# Nanobody variants against a CinA C-terminal domain-containing protein

The target is a CinA C-terminal domain-containing protein from Bacillota.

Target sequence: MIKEIVKICGLSKEEILSKLKVFEGFGVDFSVEENCLDATITMTSDASRDVFETVKSRVYNVFEEEVYSASEGSLEEIAARLLRMNNRTLAVGESLTGGEICSRLTSIAGISANFYEGIVCYNRASKVERLGVPKSVLADYGAVSRETAYAMVKGLCKRPVDIALATTGLAGPTGDEGKPVGLVYIAVGGGEFITVFERRFSGSRNEIRTATSNVALFYLIRYLKGDILRL

Starting nanobody sequence: ELQLVESGGGLVQAGGSLTVSCAASGSLSSYKATGWSRQAPGKERELVAEINRNGITNYADTVKGRFTISRDNAKNTLYLQMNSLKPEDTAMYYCAAGKLFGLDLGAYVYWGQGTQVTVSG

The predicted pose of the binder on its target:
């Protein structure tokens, strides 16, 4: 009878189902579809609208830090819409994600008004040459580091853009420089304010790349909404 | 339970201006989003403006540049200044509070009873 969705990012299906257990017995059924930390919770009920809205409100409270939409739409569609609505321009720098973020953004018609440039700076030398990442940062901290992700965004911000987004990390199958597979840094910011997130993703090489792309787009959405400091 | 009461609606000529306000029974800043929707006869409800906890605003394309949302946290009051009004802006205007910022009507969980705005000419 009643059917509504909530879209969240950052939790596995198992984590989401575990958190939803507190709602058993309140007349609302849940199903979860999740792919690489991007998930849709579907809520269905024959209960009254009042009962449904009470449960829905509590679901939002449980997933306060992960919710990004109450409507259908991909992470890239929502990010593109927010860029347009806020009249903001974006540059993206990708290492491990290999152009996946840029490909998804450019699949949105009209994105050229808000998307200035995407650069796949896969090699250390490319990060220096294209983004101005200091050689000392790479020497002291490595390509997969908070400092390198920060410097990538700093370099992207030299473009005529309002916002920059960068990813660097270890998709595997092997680690590097004593760092584990799945270690990823995602940086987002503009002007004087740059936030760097450290994450540990699991799975195959492609699963880590896609989880990184999903979470990076989610952080961009949070940044555009003014919520980034709450992570 | 948050209660929202709209006021300030009325009849105005095309090209005119009007401000509607919404008095809240509790803190509006505790919600991720507060905003205004409208519903014309025979039409679906449309979210036209919203403001988040940090004062960031979003507007529907149909009202951008003409409408301004603001919030007075001390008075727990939400405002919508409507300028350059057109006959197609005629609708019942509803104040609302929601759990998610981003012009996402489905995330709005508290609603007022509405105030009528009629634009003639």
């Amino acid at each position: 009878m009643i059917k509504e969705i909530v879209k969240i990012c950052g939790l596995s299906k198992e984590e989401i189902l575990s958190k939803l257990k507190v709602f058993e017995g309140f007349g609302v059924d849940f199903s979860v579809e999740e792919n690489c930390l991007d998930a849709t919770i579907t809520m269905t009920s024959d209960a009254s609208r009042d009962v449904f809205e009470t449960v829905k409100s509590r679901v939002y409270n449980v997933f306060e830090e992960e919710v990004y939409s109450a409507s259908e739409g991909s992470l890239e569609e929502i990010a593109a819409r927010l860029l347009r609505m806020n009249n903001r321009t974006l540059a993206v720098g990708e290492s491990l994600t290999g152009g996946e973020i840029c490909s998804r953004l450019t699949s949105i018609a009209g994105i050229s008004a808000n998307f200035y440039e995407g650069i796949v700076c896969y090699n250390r030398a490319s990060k220096v040459e294209r983004l101005g990442v200091p050689k000392s940062v790479l020497a002291d901290y490595g390509a997969v580091s908070r400092e390198t992700a920060y410097a990538m965004v700093k370099g992207l911000c030299k473009r005529p853009v309002d916002i920059a987004l960068a990813t660097t990390g270890l998709a595997g199958p092997t680690g590097d420089e004593g760092k584990p597979v799945g270690l990823v840094y995602i940086a987002v910011g503009g002007g004087e304010f740059i936030t760097v997130f450290e994450r540990r993703f699991s799975g195959s090489r492609n699963e880590i790349r896609t989880a990184t792309s999903n979470v990076a787009l989610f952080y961009l959405i949070r940044y555009l909404k003014g919520d980034i400091l709450r992570l | 339970e948050l209660q929202l009461v709209e006021s300030g609606g009325g009849l105005v000529q095309a090209g005119g201006s009007l401000t509607v306000s919404c008095a809240a029974s509790g803190s509006l800043s505790s919600y991720k989003a507060t905003g205004w929707s409208r519903q014309a006869p025979g039409k679906e409800r449309e979210l036209v403006a919203e403001i988040n906890r940090n004062g960031i605003t979003n507007y529907a394309d149909t009202v951008k540049g003409r409408f301004t949302i603001s919030r007075d946290n001390a008075k727990n009051t939400l405002y919508l200044q409507m300028n350059s009004l057109k006959p197609e802006d005629t609708a019942m205007y509803y104040c609302a509070a929601g759990k998610l910022f981003g012009l996402d009507l489905g995330a709005y969980v508290y609603w007022g009873q509405g105030t009528q705005v009629t634009v003639s000419g």

All structures and binding changes described here are computed predictions, not laboratory measurements.

Round 1. The starting nanobody takes N54R and L103F, and the modelled interaction gets stronger. In CDR2, R54 keeps the asparagine's hydrogen bond to the backbone of target G226 and adds packing against target G226 and L229. In CDR3, F103 rests on target M85 as the leucine does, and its backbone bonds to target R81. Binder N58 also gains a hydrogen bond to target N86. The larger side chains may cover the surface better, though their contributions cannot be separated. This variant becomes the template for further mutations.

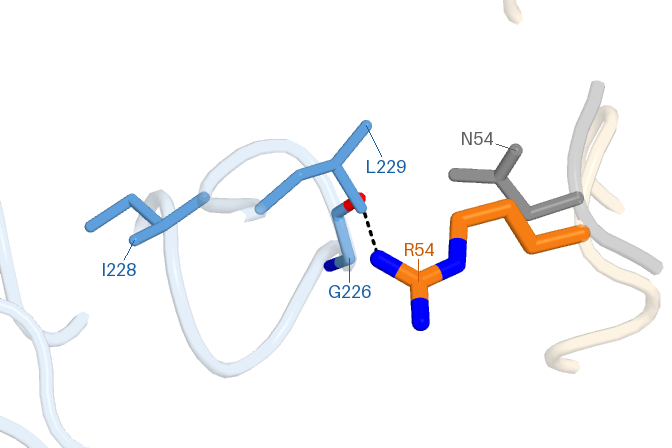
N54R beside target G226, I228 and L229, with the old side chain in gray, the new one in orange and target residues in blue. Here and below, any dashes link polar atoms that lie close in one sampled model; the text counts only contacts that most of the models share.

Round 2. L100V and G106N, both in CDR3, have a positive predicted effect. L100 lies against target V67, Y68 and S69, whereas the shorter valine sits against Y60 and V67. Binder position 106 trades a backbone hydrogen bond to target K56 for packing on target A70 and a hydrogen bond to S71. An amide plausibly suits this small, partly polar loop, but either mutation could supply the gain. Both enter the template.

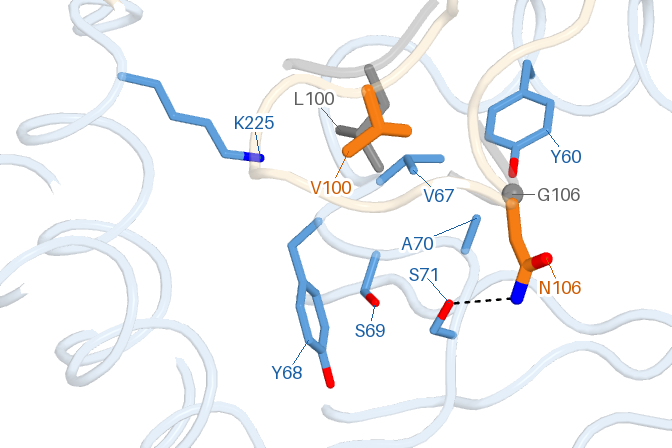
L100V and G106N with target Y60, V67, Y68, S69, A70 and S71.

Round 3. With F103D and Y110S, the modelled interaction gets much weaker. D103 still meets target M85, but offers a carboxylate where the template has a hydrophobic ring, and binder V100 loses contact with target Y60. Binder Y110 only grazes target S57, and serine there makes no lasting contact. Charge against the methionine is the likelier problem, although the pair does not isolate it. The template stands.

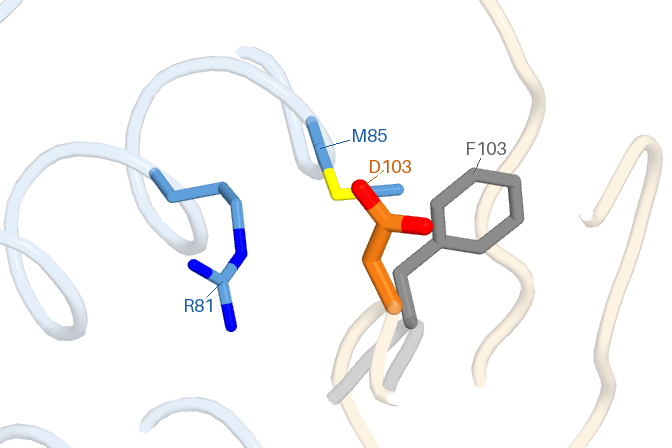
F103D beside target R81 and M85.

Round 4. T57A and V100L leave the modelled interaction about the same. Alanine gives up the threonine's faint contact with target N86. Leucine returns to target V67, Y68 and S69 in place of the valine's Y60 and V67. Either aliphatic residue appears acceptable at binder position 100, which hints that G106N matters more in round 2. Neither mutation is kept.

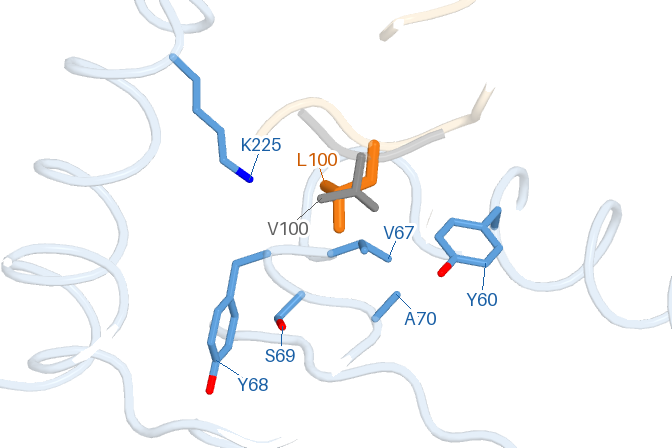
V100L among target Y60, V67, Y68 and S69.

Round 5. The predicted effect of N58R with V100L is strongly negative. In CDR2, R58 retains contacts with target M85 and N86 and reaches L82 and the backbone of L224. However, binder R54, I56 and F101 each lose a contact with target K225 or G226. Leucine packs as in round 4, where it is tolerated, so the long, charged arginine probably unsettles its neighbours. Both mutations are dropped.

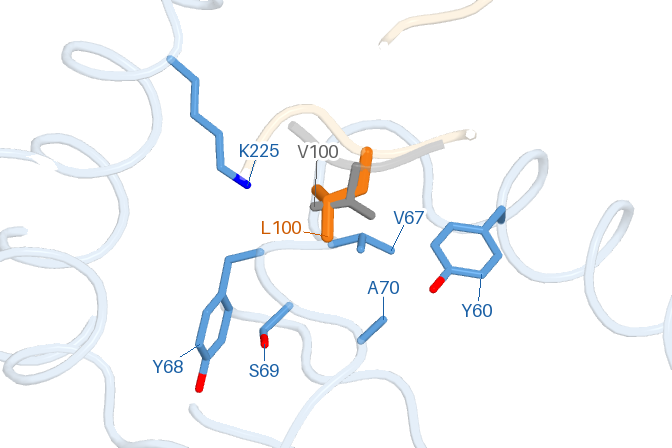
V100L with target Y60, V67 to A70, and K225.

Round 6. T57S and D104S make the modelled interaction far weaker. In the template, CDR3 residue D104 hydrogen-bonds to target S69 and S71 and to the backbone of A70 and S71. Serine merely brushes this loop, and the salt bridge from binder D61 to target R84 also disappears. Binder position 57 loses only its marginal contact with target N86, so the missing aspartate network is the more plausible cause. The template is unchanged.

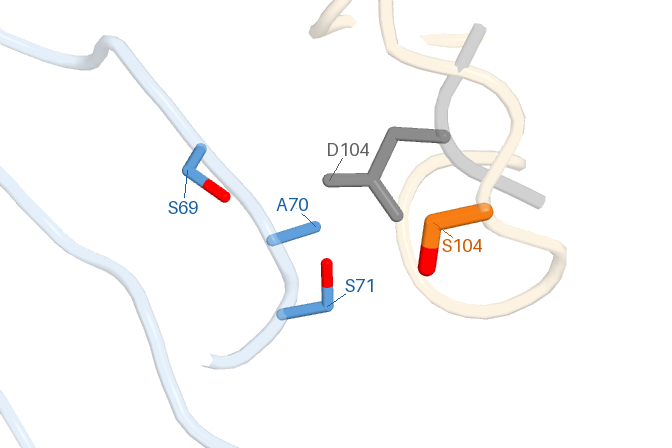
D104S at target S69, A70 and S71.

Round 7. For R54G with V100L, the predicted effect is roughly neutral. Glycine loses the arginine's hydrogen bond and packing at target G226, while leucine again lies along target V67 to S69 and binder K99 gains a hydrogen bond to target S57. The arginine's contacts seem dispensable, at least in this combination. The template keeps R54 and V100.

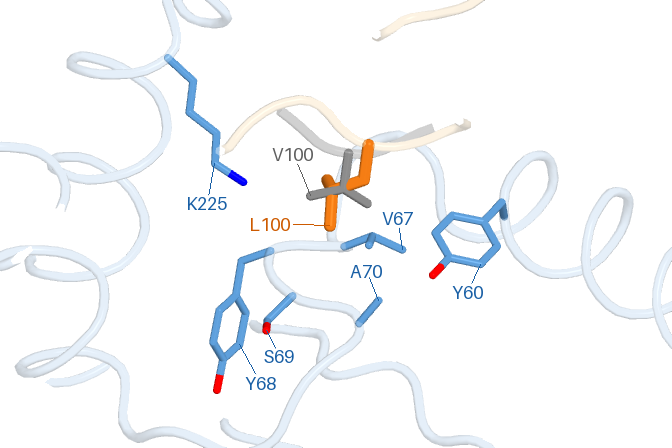
V100L near target Y60, V67, Y68, S69 and K225.

Round 8. N52Q alone has a large negative predicted effect. N52 in CDR2 hydrogen-bonds to the backbone of target K225. The glutamine variant cannot be placed reliably on the target, so there are no new contacts to interpret. Because the same amide now sits one methylene farther out, the position may demand an exact reach. N52 stays.

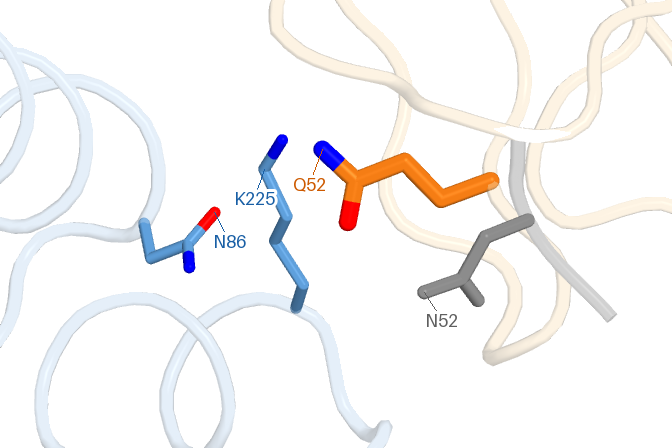
N52Q beside target N86 and K225.

Round 9. When Y59F is paired with F101Q, the modelled interaction gets much weaker. F59 loses a slight contact with target M85. Q101 preserves the phenylalanine's backbone hydrogen bond and packing at target K225, and even adds a bond to that residue's backbone. Elsewhere, binder I56 leaves K225 and binder D104 loses its bond to target S69. A ring may suit the lysine's aliphatic stem better, but the contacts do not clearly explain so large a loss. Neither mutation is carried forward.

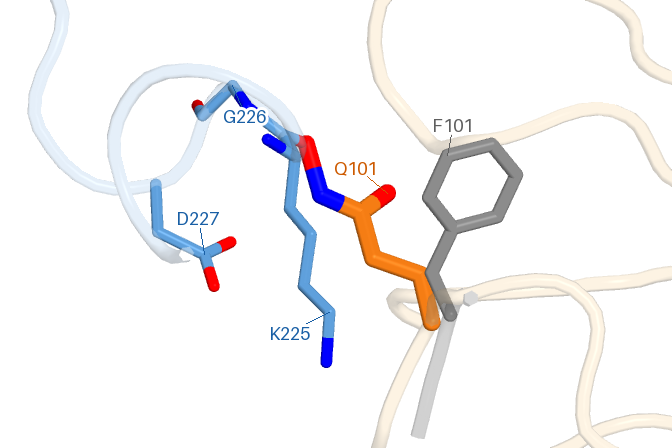
F101Q against target K225, G226 and D227.

Round 10. V100W sharply weakens the modelled interaction. Valine fits against target Y60 and V67, while the tryptophan variant has no dependable bound arrangement. Since both valine and leucine are accommodated, the indole is probably too bulky for this hydrophobic patch. The template retains valine.

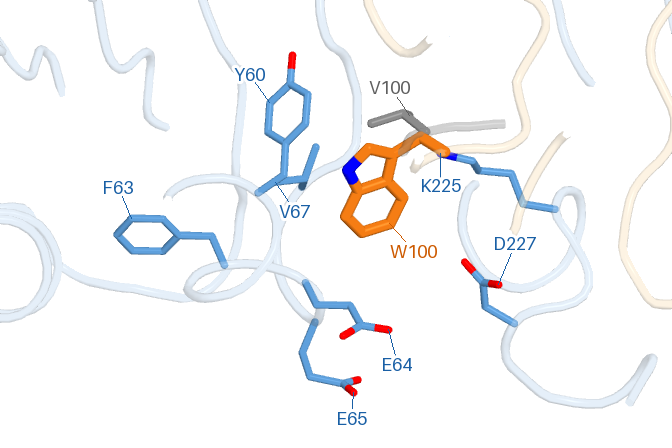
V100W among target Y60, F63, E64, E65 and V67.

Round 11. The single mutation N58S has a strongly negative predicted effect. Asparagine lies against target M85 and hydrogen-bonds to N86, whereas serine hardly reaches either. The side chain appears too short to support this part of the interface, and N58 remains.

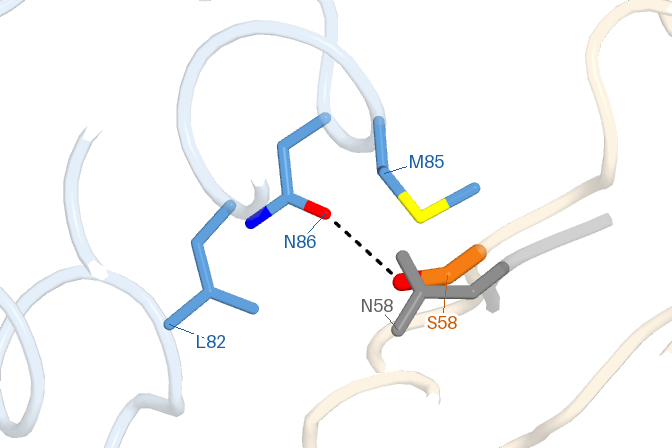
N58S facing target L82, M85 and N86.

Round 12. With T57Y and N58M, the modelled interaction is essentially unchanged. Y57, like threonine, only skims target N86. M58 gives up the hydrogen bond to N86 but lies against both L82 and M85 on the target helix. Hydrophobic packing may therefore substitute for the polar bond, suggesting, alongside rounds 5 and 11, that position 58 needs an uncharged side chain with enough reach. The pair is not adopted.

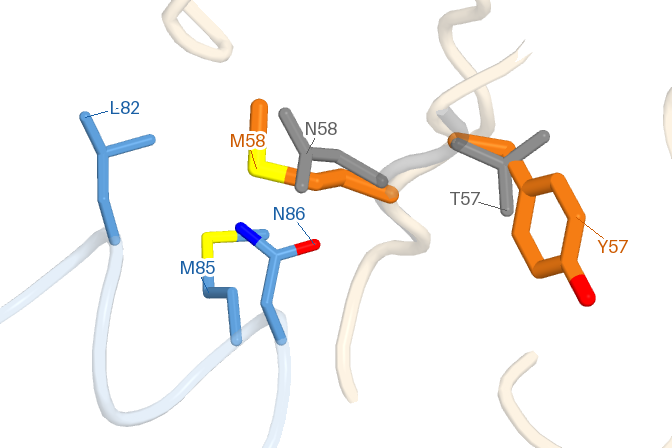
N58M and T57Y alongside target L82, M85 and N86.

Round 13. R54H makes the modelled interaction stronger. Histidine keeps the arginine's packing on target G226 and the bond to its backbone, and adds a hydrogen bond to target D227. Asparagine, arginine and glycine all lack that extra bond, so a compact polar ring that engages both loop residues is a reasonable explanation. H54 joins the template.

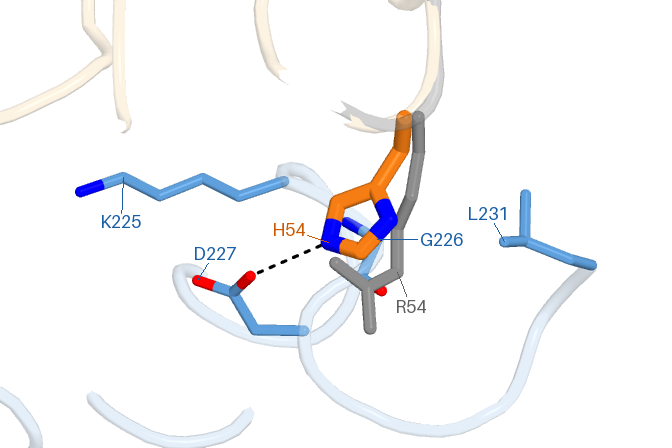
R54H beside target K225, G226, D227 and L231.

Round 14. D104T and N106P together give a large negative predicted effect. In the template, both positions contact target A70 and hydrogen-bond to S71. The variant's placement is too uncertain to assign contacts. Threonine removes the carboxylate, while proline removes the amide and constrains the backbone, so either could disrupt this stretch of CDR3. Both are set aside.

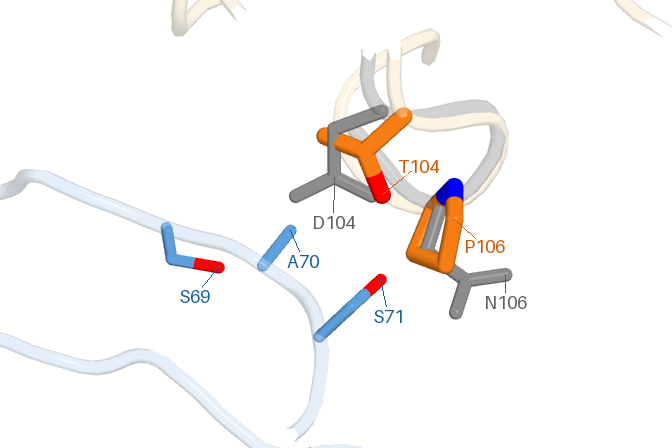
D104T and N106P near target S69, A70 and S71, with the variant laid onto the template's pose.

Round 15. The modelled interaction gets far weaker with H54Y and G102L. Y54 touches target G226 and R230 but makes neither of the histidine's hydrogen bonds. L102 keeps the glycine's backbone bond to target R81 and adds packing along target V67 to A70, while binder V100 loses target Y68 and binder D104 loses its bond to target S69. Crowding within CDR3, the lost histidine bonds or both could be responsible. The template stays as it is.

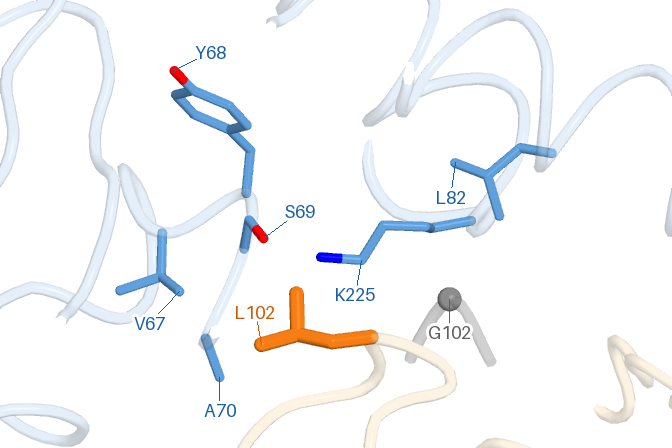
G102L among target V67 to A70, L82 and K225.

Round 16. For K32D with H54F, the predicted effect is strongly negative. K32 in CDR1 lies against target E64 and bonds to its backbone; aspartate loses both contacts and sits near the like-charged target D227. F54 contacts target G226, D227 and R230 without hydrogen bonding. Repulsion and lost bonds plausibly outweigh a new salt bridge from binder R53 to D227, though neither mutation is tested alone. Neither is kept.

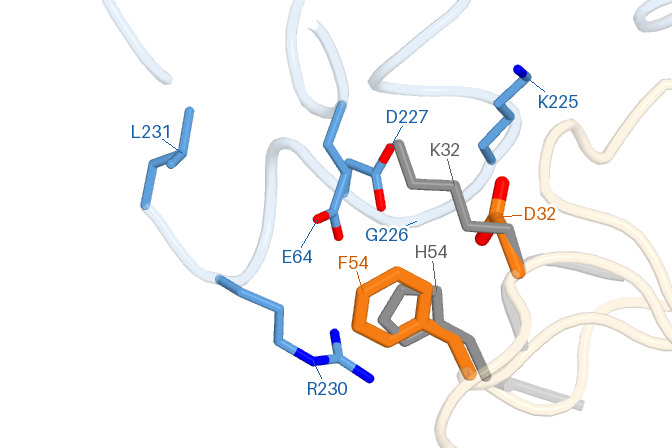
H54F and K32D with target E64, G226, D227 and R230.

Round 17. I56M and D104Y leave the modelled interaction much weaker. M56 rests on target K225 as isoleucine does. Y104 lies along target S69 to S71 and hydrogen-bonds to S69 and R81, but lacks the aspartate's bonds to the loop backbone. Binder N58 loses its bond to target N86, and binder D61 its salt bridge to target R84. The bulky ring is probably a poor substitute for a compact carboxylate, and the template is retained.

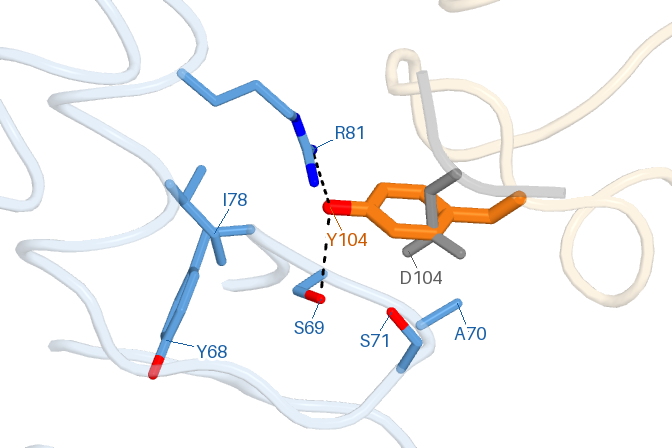
D104Y near target S69, A70, S71 and R81.

The best design overall is the template from round 13, whose modelled interaction is much stronger than that of the starting nanobody. It carries N54H, L100V, L103F and G106N.

Final nanobody sequence: ELQLVESGGGLVQAGGSLTVSCAASGSLSSYKATGWSRQAPGKERELVAEINRHGITNYADTVKGRFTISRDNAKNTLYLQMNSLKPEDTAMYYCAAGKVFGFDLNAYVYWGQGTQVTVSG

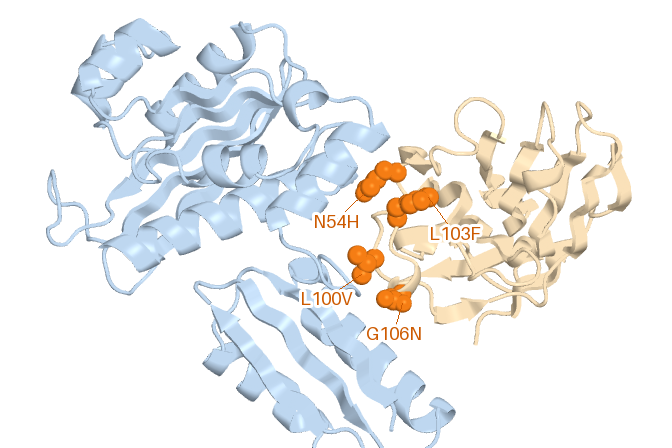
The whole final complex, with the target in pale blue, the binder in pale orange and the side chains that differ from the start as orange spheres.

In CDR3, the predictions favor compact polar side chains facing the target's S69 to S71 loop, namely aspartate at binder position 104 and asparagine at 106. Every variant that replaces D104 fares far worse, although each carries a second mutation. Around these residues the predictions favor hydrophobic packing: valine or leucine at 100 against target V67, phenylalanine at 101 against target K225, and phenylalanine at 103 against target M85, with glycine retained at 102.

In CDR2, the predictions favor hydrogen bonds to the target's K225 to D227 segment, from asparagine at binder position 52 and histidine at 54. Position 58 does best with an uncharged side chain that reaches target M85, such as asparagine or methionine, while binder position 57 appears tolerant. The best design also keeps binder K32 against target E64 and framework D61 paired with target R84.

The clearest changes to avoid, each with a large predicted cost on its own, are glutamine at 52, serine at 58 and tryptophan at 100. Paired mutations also argue against acidic residues at 32 and 103, arginine at 58, glutamine at 101 and bulk at 102 or 104. Several of those variants add local contacts while losing others elsewhere, so the predictions favor side chains that fit their own site and leave the rest of the interface intact.